# Editing a minibinder against an Lrp/AsnC family regulator

Our starting design was a 78-residue minibinder that rested a helix and a strand against its target, an Lrp/AsnC family transcriptional regulator.

The target sequence: MARNDKAPHEHARTEQVPPDGALSGKAPARIDDEIDAGIVREISANARATLSDLSTAVALSVSAVQTRLRRLEARGVITGYRAIVEPAAVGKPLAAFVEITPLDPGQPDNAPELLEHLAEIEACHSIAGDASYILFVRVASPRHLEGLIRDIRSAASVSTRTTVVLQTFYENRPILPA

The starting binder: SEELIERAKEFLEELFADYFEKGSVEFYEDDGNGEDGAYLYLEINLDDDDDDDDDVIYVYVYVTPNYIQLTEDYVSRR

The predicted pose of the binder on its target:
Amino acid sequence: MARNDKAPHEHARTEQVPPDGALSGKAPARIDDEIDAGIVREISANARATLSDLSTAVALSVSAVQTRLRRLEARGVITGYRAIVEPAAVGKPLAAFVEITPLDPGQPDNAPELLEHLAEIEACHSIAGDASYILFVRVASPRHLEGLIRDIRSAASVSTRTTVVLQTFYENRPILPA
Amino acid sequence: SEELIERAKEFLEELFADYFEKGSVEFYEDDGNGEDGAYLYLEINLDDDDDDDDDVIYVYVYVTPNYIQLTEDYVSRR
Repeated sequence: MARNDKAPHEHARTEQVPPDGALSGKAPARIDDEIDAGIVREISANARATLSDLSTAVALSVSAVQTRLRRLEARGVITGYRAIVEPAAVGKPLAAFVEITPLDPGQPDNAPELLEHLAEIEACHSIAGDASYILFVRVASPRHLEGLIRDIRSAASVSTRTTVVLQTFYENRPILPA
Repeated sequence: SEELIERAKEFLEELFADYFEKGSVEFYEDDGNGEDGAYLYLEINLDDDDDDDDDVIYVYVYVTPNYIQLTEDYVSRR
């Protein structure tokens, strides 16, 4: 045990810091990039992977994997962990996309802020095209959908064009395939 | 097709269930079709009584095997 056990940050920092500047623009796809890519691939496929699982997958010690994982989280490469839940099991079997366009183009463009309180809205994207934004919503029923559409129109003073999903063939696939 | 239109009508009846209970709803089918689907139009009277003819929702519907698309056009009263 070196004296680094008294101030462990300095030992880890010295060994782990140099890649940041070198990797920002032109760093070769080095072992650090390949290892970080491997960690992200494993945890994207299985968020319940243990440090031991990751250690095996990328052939590093548990301590080295833990350091890399925490850095990926701190830098915002890994932005979060969530269970993937069957919508029907929680009473939300109906999905729709809602395109919105401000009724008055002279008003401030703040629809995302005005709609943030509506929990049924899972995603809000600014888009190119005739509509200004597209929302993805999940609701319990067609009757619930109608009420939500009216709440959206009222809250953000928008017109709506709603596309109801009849069948989902796949979604929530890992961002890095195995 | 007739099956697409009937499925859409069932969905629309639930979507607008409150309006079916309170006011008259009329379905209009368009003989012309898009390549992949069918068009419907709904006229929904918002009042229970016959003497208020200013509140109407027109709903334009396009139905395919894979999705139902709706655009609501709200006609102002008075």

On the binder's first helix, Phe11 packed against target Leu94, Pro142 and Val164, while Asp18 and Glu21 formed salt bridges with target Arg143. The binder's fourth strand paired with a target strand, with backbone hydrogen bonds running from binder Ile68 and Leu70 to target Val164 and Thr162, respectively.

Every structure and binding effect here was predicted from computer models, and none was measured. We compared each mutant with the parent sequence, meaning the best design up to that point.

## 1. Leucine 15 to tyrosine

With leucine 15 changed to tyrosine, the complex was predicted to bind far more tightly than with the parent sequence. Both side chains packed from the first helix against target Pro142, Leu145 and Glu146, and binder Arg7 now touched target Leu166. Perhaps the broad ring filled this partly hydrophobic patch better, with its hydroxyl suiting the polar rim. We kept the edit.

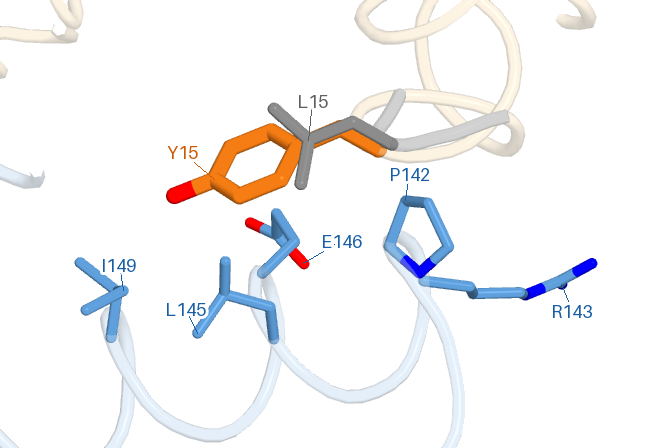
Leucine 15 to tyrosine beside target Pro142, Leu145 and Glu146, with the old side chain gray, the new one orange and target residues blue. In every panel, a dashed line is a polar contact in that particular model; some don't hold up in repeat predictions, and the text doesn't count them.

## 2. Valine 25 to alanine and tyrosine 74 to histidine

The variant combining valine 25 to alanine with tyrosine 74 to histidine was expected to gain affinity. Position 25, on the first strand, had no lasting target contact either way. On the fourth strand, His74 packed against target Arg153 and hydrogen-bonded to it, where tyrosine had made no stable contact, while binder Glu72 lost its salt bridge to that arginine. Histidine can accept a hydrogen bond from arginine, but we could not credit either edit alone. Both went forward.

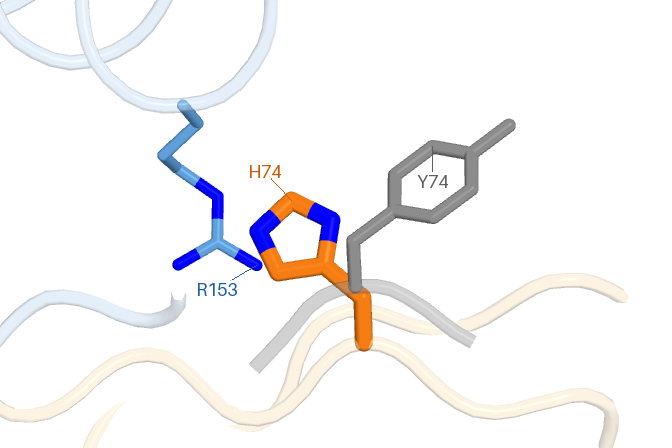
Tyrosine 74 to histidine, with target Arg153.

## 3. Tyrosine 15 to leucine

Changing tyrosine 15 back to leucine gave a binder modelled to grip the target far less tightly. Leucine touched the same three target residues, but target Leu166 lost both its packing with binder Arg7 and a backbone hydrogen bond with binder Asn66. This suggested that the ring helped seat the binder as a whole. Tyrosine stayed.

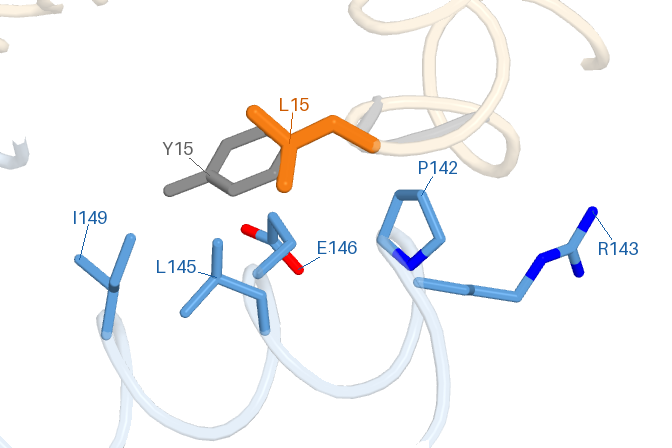
Tyrosine 15 to leucine, near target Pro142, Leu145 and Glu146.

## 4. Glutamate 21 to aspartate

Predicted affinity after glutamate 21 to aspartate stood about level with that of the parent sequence. Aspartate carries the same charge with less reach, and the salt bridge from this helix position to target Arg143 disappeared. Apparently it had added little, perhaps because binder Asp18 also paired with that arginine. We retained glutamate.

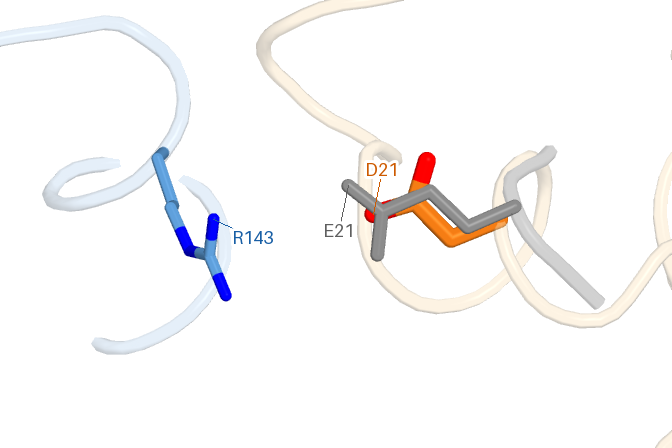
Glutamate 21 to aspartate, with target Arg143.

## 5. Tyrosine 19 to glutamine

The predicted effect of tyrosine 19 to glutamine was stronger binding. In the parent sequence, this helix tyrosine only grazed target Glu146 and Arg150. Glutamine hydrogen-bonded to Glu146, and its flexible amide plausibly suited that charged surface better than a ring. Although binder His74 lost its hydrogen bond to target Arg153, the mutant became the parent sequence.

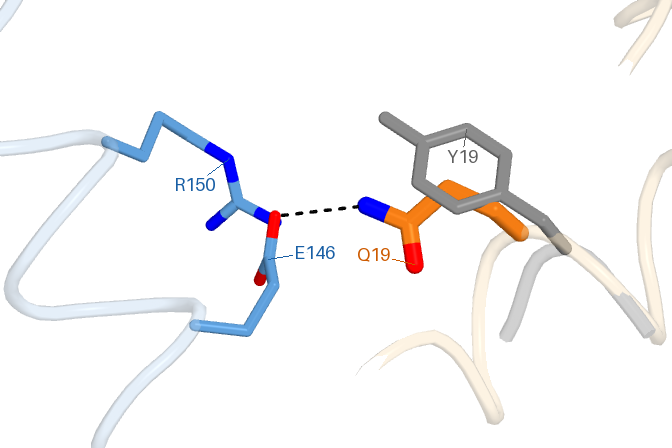
Tyrosine 19 to glutamine, with target Glu146 and Arg150.

## 6. Tyrosine 67 to phenylalanine

The complex carrying tyrosine 67 to phenylalanine was computed to hold about as tightly as before. Either ring packed from the fourth strand against target Thr163, so the hydroxyl seemed dispensable. We stayed with tyrosine.

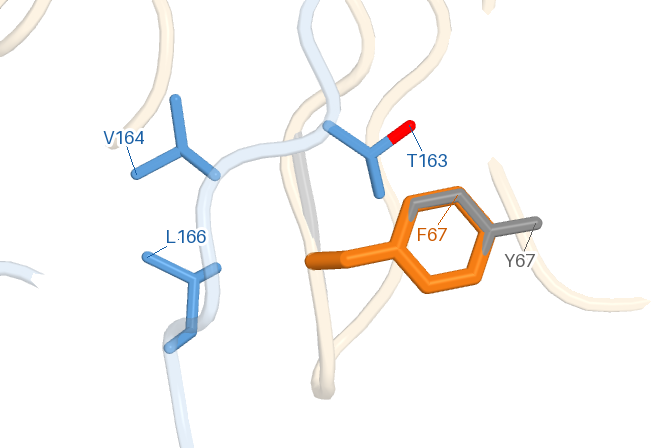
Tyrosine 67 to phenylalanine, near target Thr163, Val164 and Leu166.

## 7. Glutamate 72 to glutamine

The glutamate 72 to glutamine variant was predicted to lose affinity. This strand glutamate had only brushed target Ile149, Arg153 and Thr160, and glutamine brushed just the last two. Binder Gln19 also lost its hydrogen bond, and binder His74 its packing on target Arg153. Removing a negative charge near that arginine may have contributed. We discarded the edit.

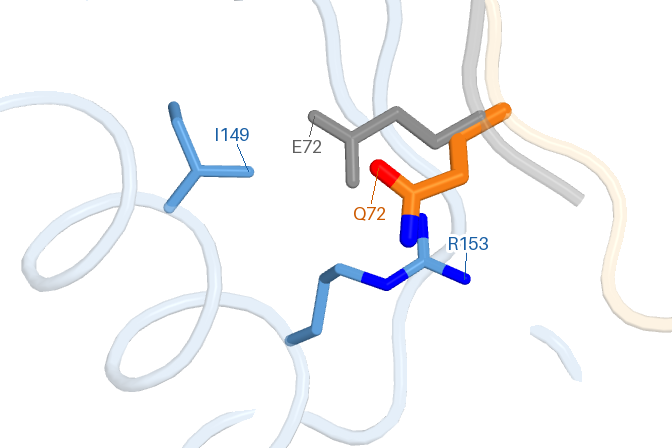
Glutamate 72 to glutamine, with target Ile149 and Arg153.

## 8. Glutamine 69 to tyrosine

The glutamine 69 to tyrosine form gripped about as tightly as the parent sequence in the prediction. This strand position still packed on target Arg161 but gave up its hydrogen bond to target Thr163. Meanwhile, binder Leu70 gained packing on target Thr162, and binder His74 recovered its hydrogen bond to target Arg153. The changes may have cancelled, and glutamine remained.

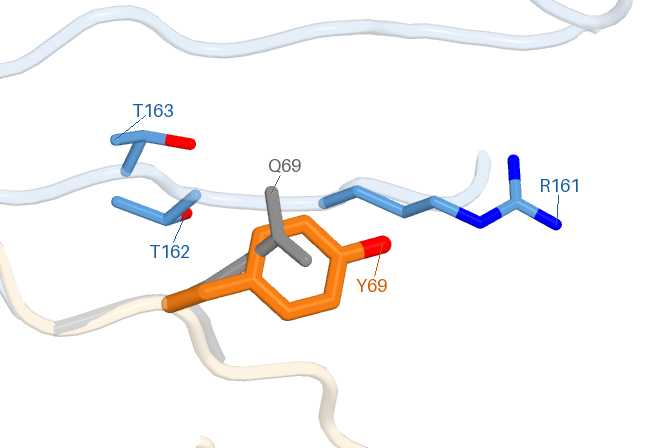
Glutamine 69 to tyrosine, beside target Arg161, Thr162 and Thr163.

## 9. Alanine 17 to leucine

Computed affinity after alanine 17 to leucine fell below that of the parent sequence. Both residues hardly reached target Arg143 from the helix, so the extra hydrophobic bulk bought no packing. Binder Gln19 lost its bond to target Glu146, though the contacts did not reveal why. We kept alanine.

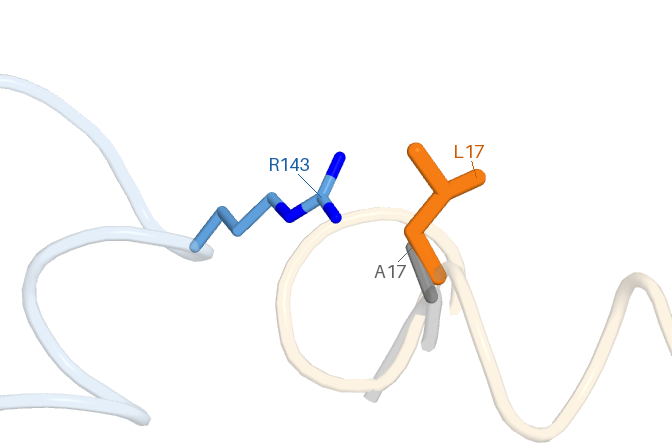
Alanine 17 to leucine, with target Arg143.

## 10. Leucine 70 to phenylalanine

The expected effect of leucine 70 to phenylalanine was tighter binding. Phenylalanine preserved the backbone hydrogen bond to target Thr162 and added packing against it. Binder Tyr15 now reached target Ile149 and binder Thr71 packed on target Arg161, while binder Phe16 left target Glu146. The larger ring probably filled space beside the paired strands. We carried this edit forward.

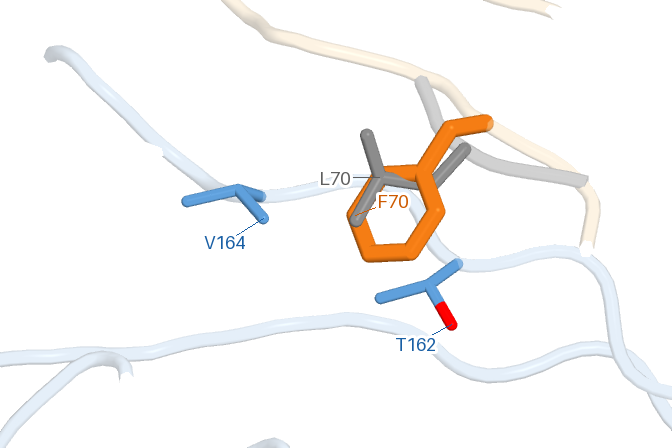
Leucine 70 to phenylalanine, with target Thr162 and Val164.

## 11. Proline 65 to lysine

With proline 65 changed to lysine, the modelled complex bound about as tightly as before. This loop position only skimmed target Leu166 with either residue, and the new charge found no partner on the target. Proline stayed.

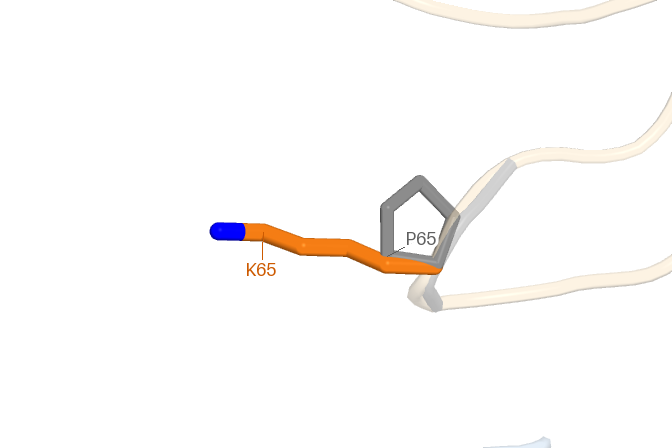
Proline 65 to lysine, with no target residue close enough to be drawn.

## 12. Glutamine 69 to arginine

The glutamine 69 to arginine variant was expected to keep roughly the affinity of the parent sequence. Arginine still packed on target Arg161 and hydrogen-bonded to target Thr163, though it no longer packed on the latter. It also brought two positive charges together, apparently at little net cost. We did not adopt it.

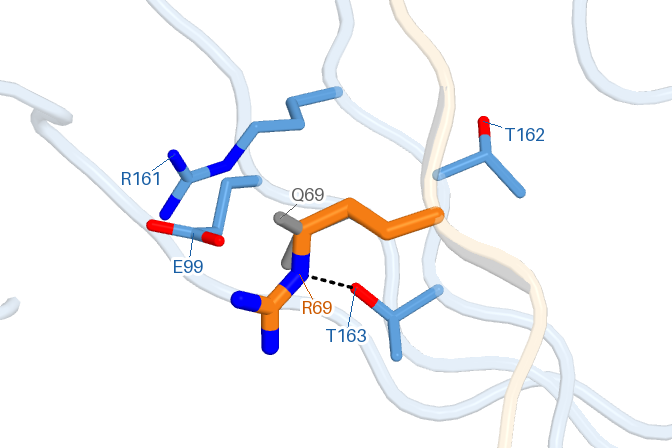
Glutamine 69 to arginine, near target Glu99, Arg161 and Thr163.

## 13. Tyrosine 67 to phenylalanine

On the updated parent sequence, the tyrosine 67 to phenylalanine form was predicted to grip about as tightly as its parent. Packing on target Thr163 again survived without the hydroxyl, and again we retained tyrosine.

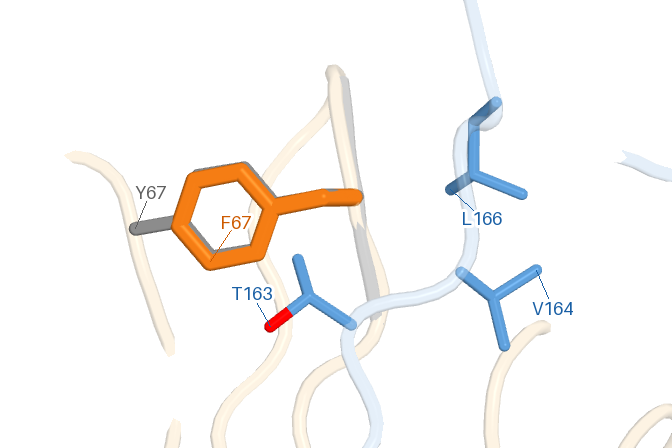
Tyrosine 67 to phenylalanine, beside target Thr163, Val164 and Leu166.

## 14. Leucine 12 to phenylalanine

Modelled affinity after leucine 12 to phenylalanine remained about level. Neither side chain at this helix position held a target contact. Nearby, binder Phe16 regained target Glu146, while binder Tyr15 lost target Ile149 and binder Gln19 lost its hydrogen bond. That bond could evidently go without a net predicted penalty. We left leucine in place.

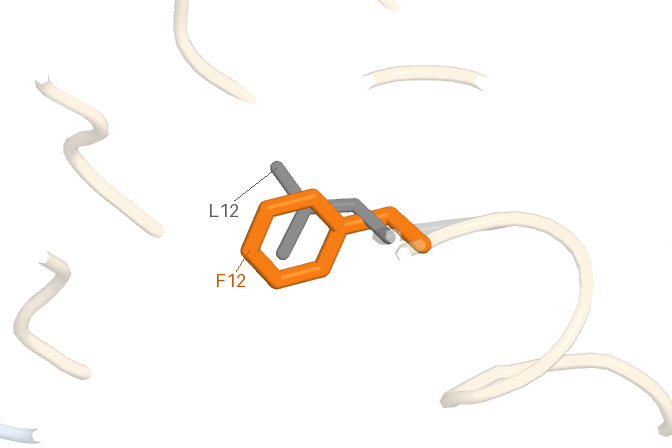
Leucine 12 to phenylalanine, with no target residue near enough to be drawn.

## 15. Tyrosine 67 to phenylalanine and glutamine 69 to arginine

Together, tyrosine 67 to phenylalanine and glutamine 69 to arginine were predicted to make binding neither stronger nor weaker. Phe67 packed on target Thr163, and Arg69 preserved glutamine's contacts despite the like charge of target Arg161. The pair behaved as each edit had alone, and neither went forward.

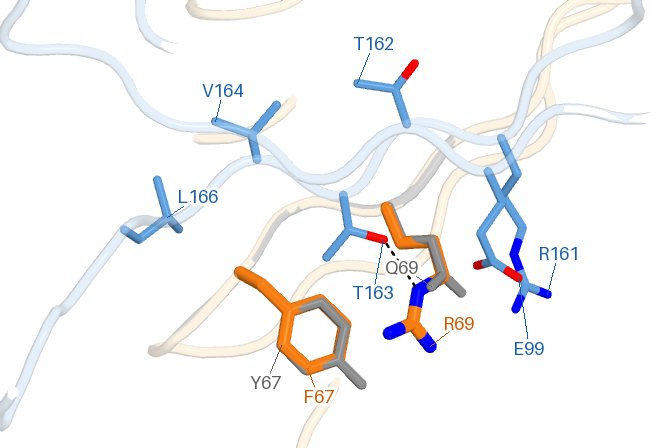
Tyrosine 67 to phenylalanine and glutamine 69 to arginine, near target Glu99, Arg161, Thr163 and Leu166.

## 16. Glutamate 72 to aspartate

The complex carrying glutamate 72 to aspartate was predicted to bind less tightly. Glutamate had made a hydrogen bond involving the backbone with target Arg153. Aspartate instead formed a salt bridge to that arginine and a hydrogen bond to target Thr160, while binder Asp73 engaged target Ser159 and Thr160. However, three binder contacts vanished: Tyr15 with target Ile149, Gln19 with target Glu146, and Thr71 with target Arg161. The shorter side chain may have pulled the strand in at their expense. Since glutamine also fared worse, both length and charge seemed to matter. We kept glutamate.

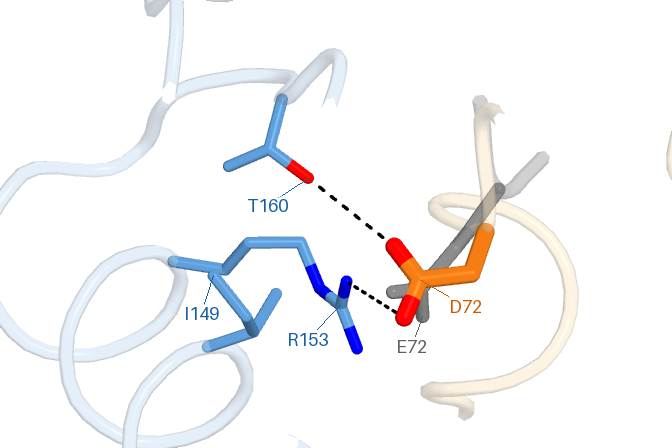
Glutamate 72 to aspartate, with target Ile149, Arg153 and Thr160.

## What this target wants from a binder

The best design was mutant 10, carrying Tyr15, Gln19, Ala25, Phe70 and His74. It was predicted to bind far better than the starting design, with a confidently modelled interface.

Its sequence: SEELIERAKEFLEEYFADQFEKGSAEFYEDDGNGEDGAYLYLEINLDDDDDDDDDVIYVYVYVTPNYIQFTEDHVSRR

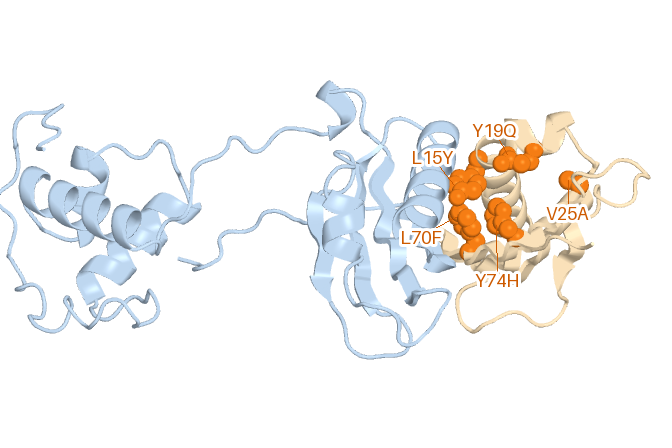
The final complex, with the target pale blue, the binder pale orange and side chains that differ from the start as orange spheres.

On the binder's helix, the predictions favored tyrosine at 15 above all, covering target Pro142, Leu145, Glu146 and Ile149, along with glutamine at 19 facing target Glu146. Binder Phe11 and Asp18 supplied hydrophobic packing and a salt bridge, though neither was varied.

Along the strand, the models favored backbone pairing from binder positions 66, 68 and 70 to target Leu166, Val164 and Thr162, with phenylalanine at 70. Near target Arg153, they preferred glutamate at binder 72 and supported histidine at 74, which was introduced only alongside Ala25. Binder positions 12, 21, 65, 67 and 69 tolerated the substitutions tried without benefit.

The predictions argued against leucine at binder 15 or 17, and against neutralizing or shortening Glu72. They also cautioned against trusting a new salt bridge when contacts elsewhere gave way.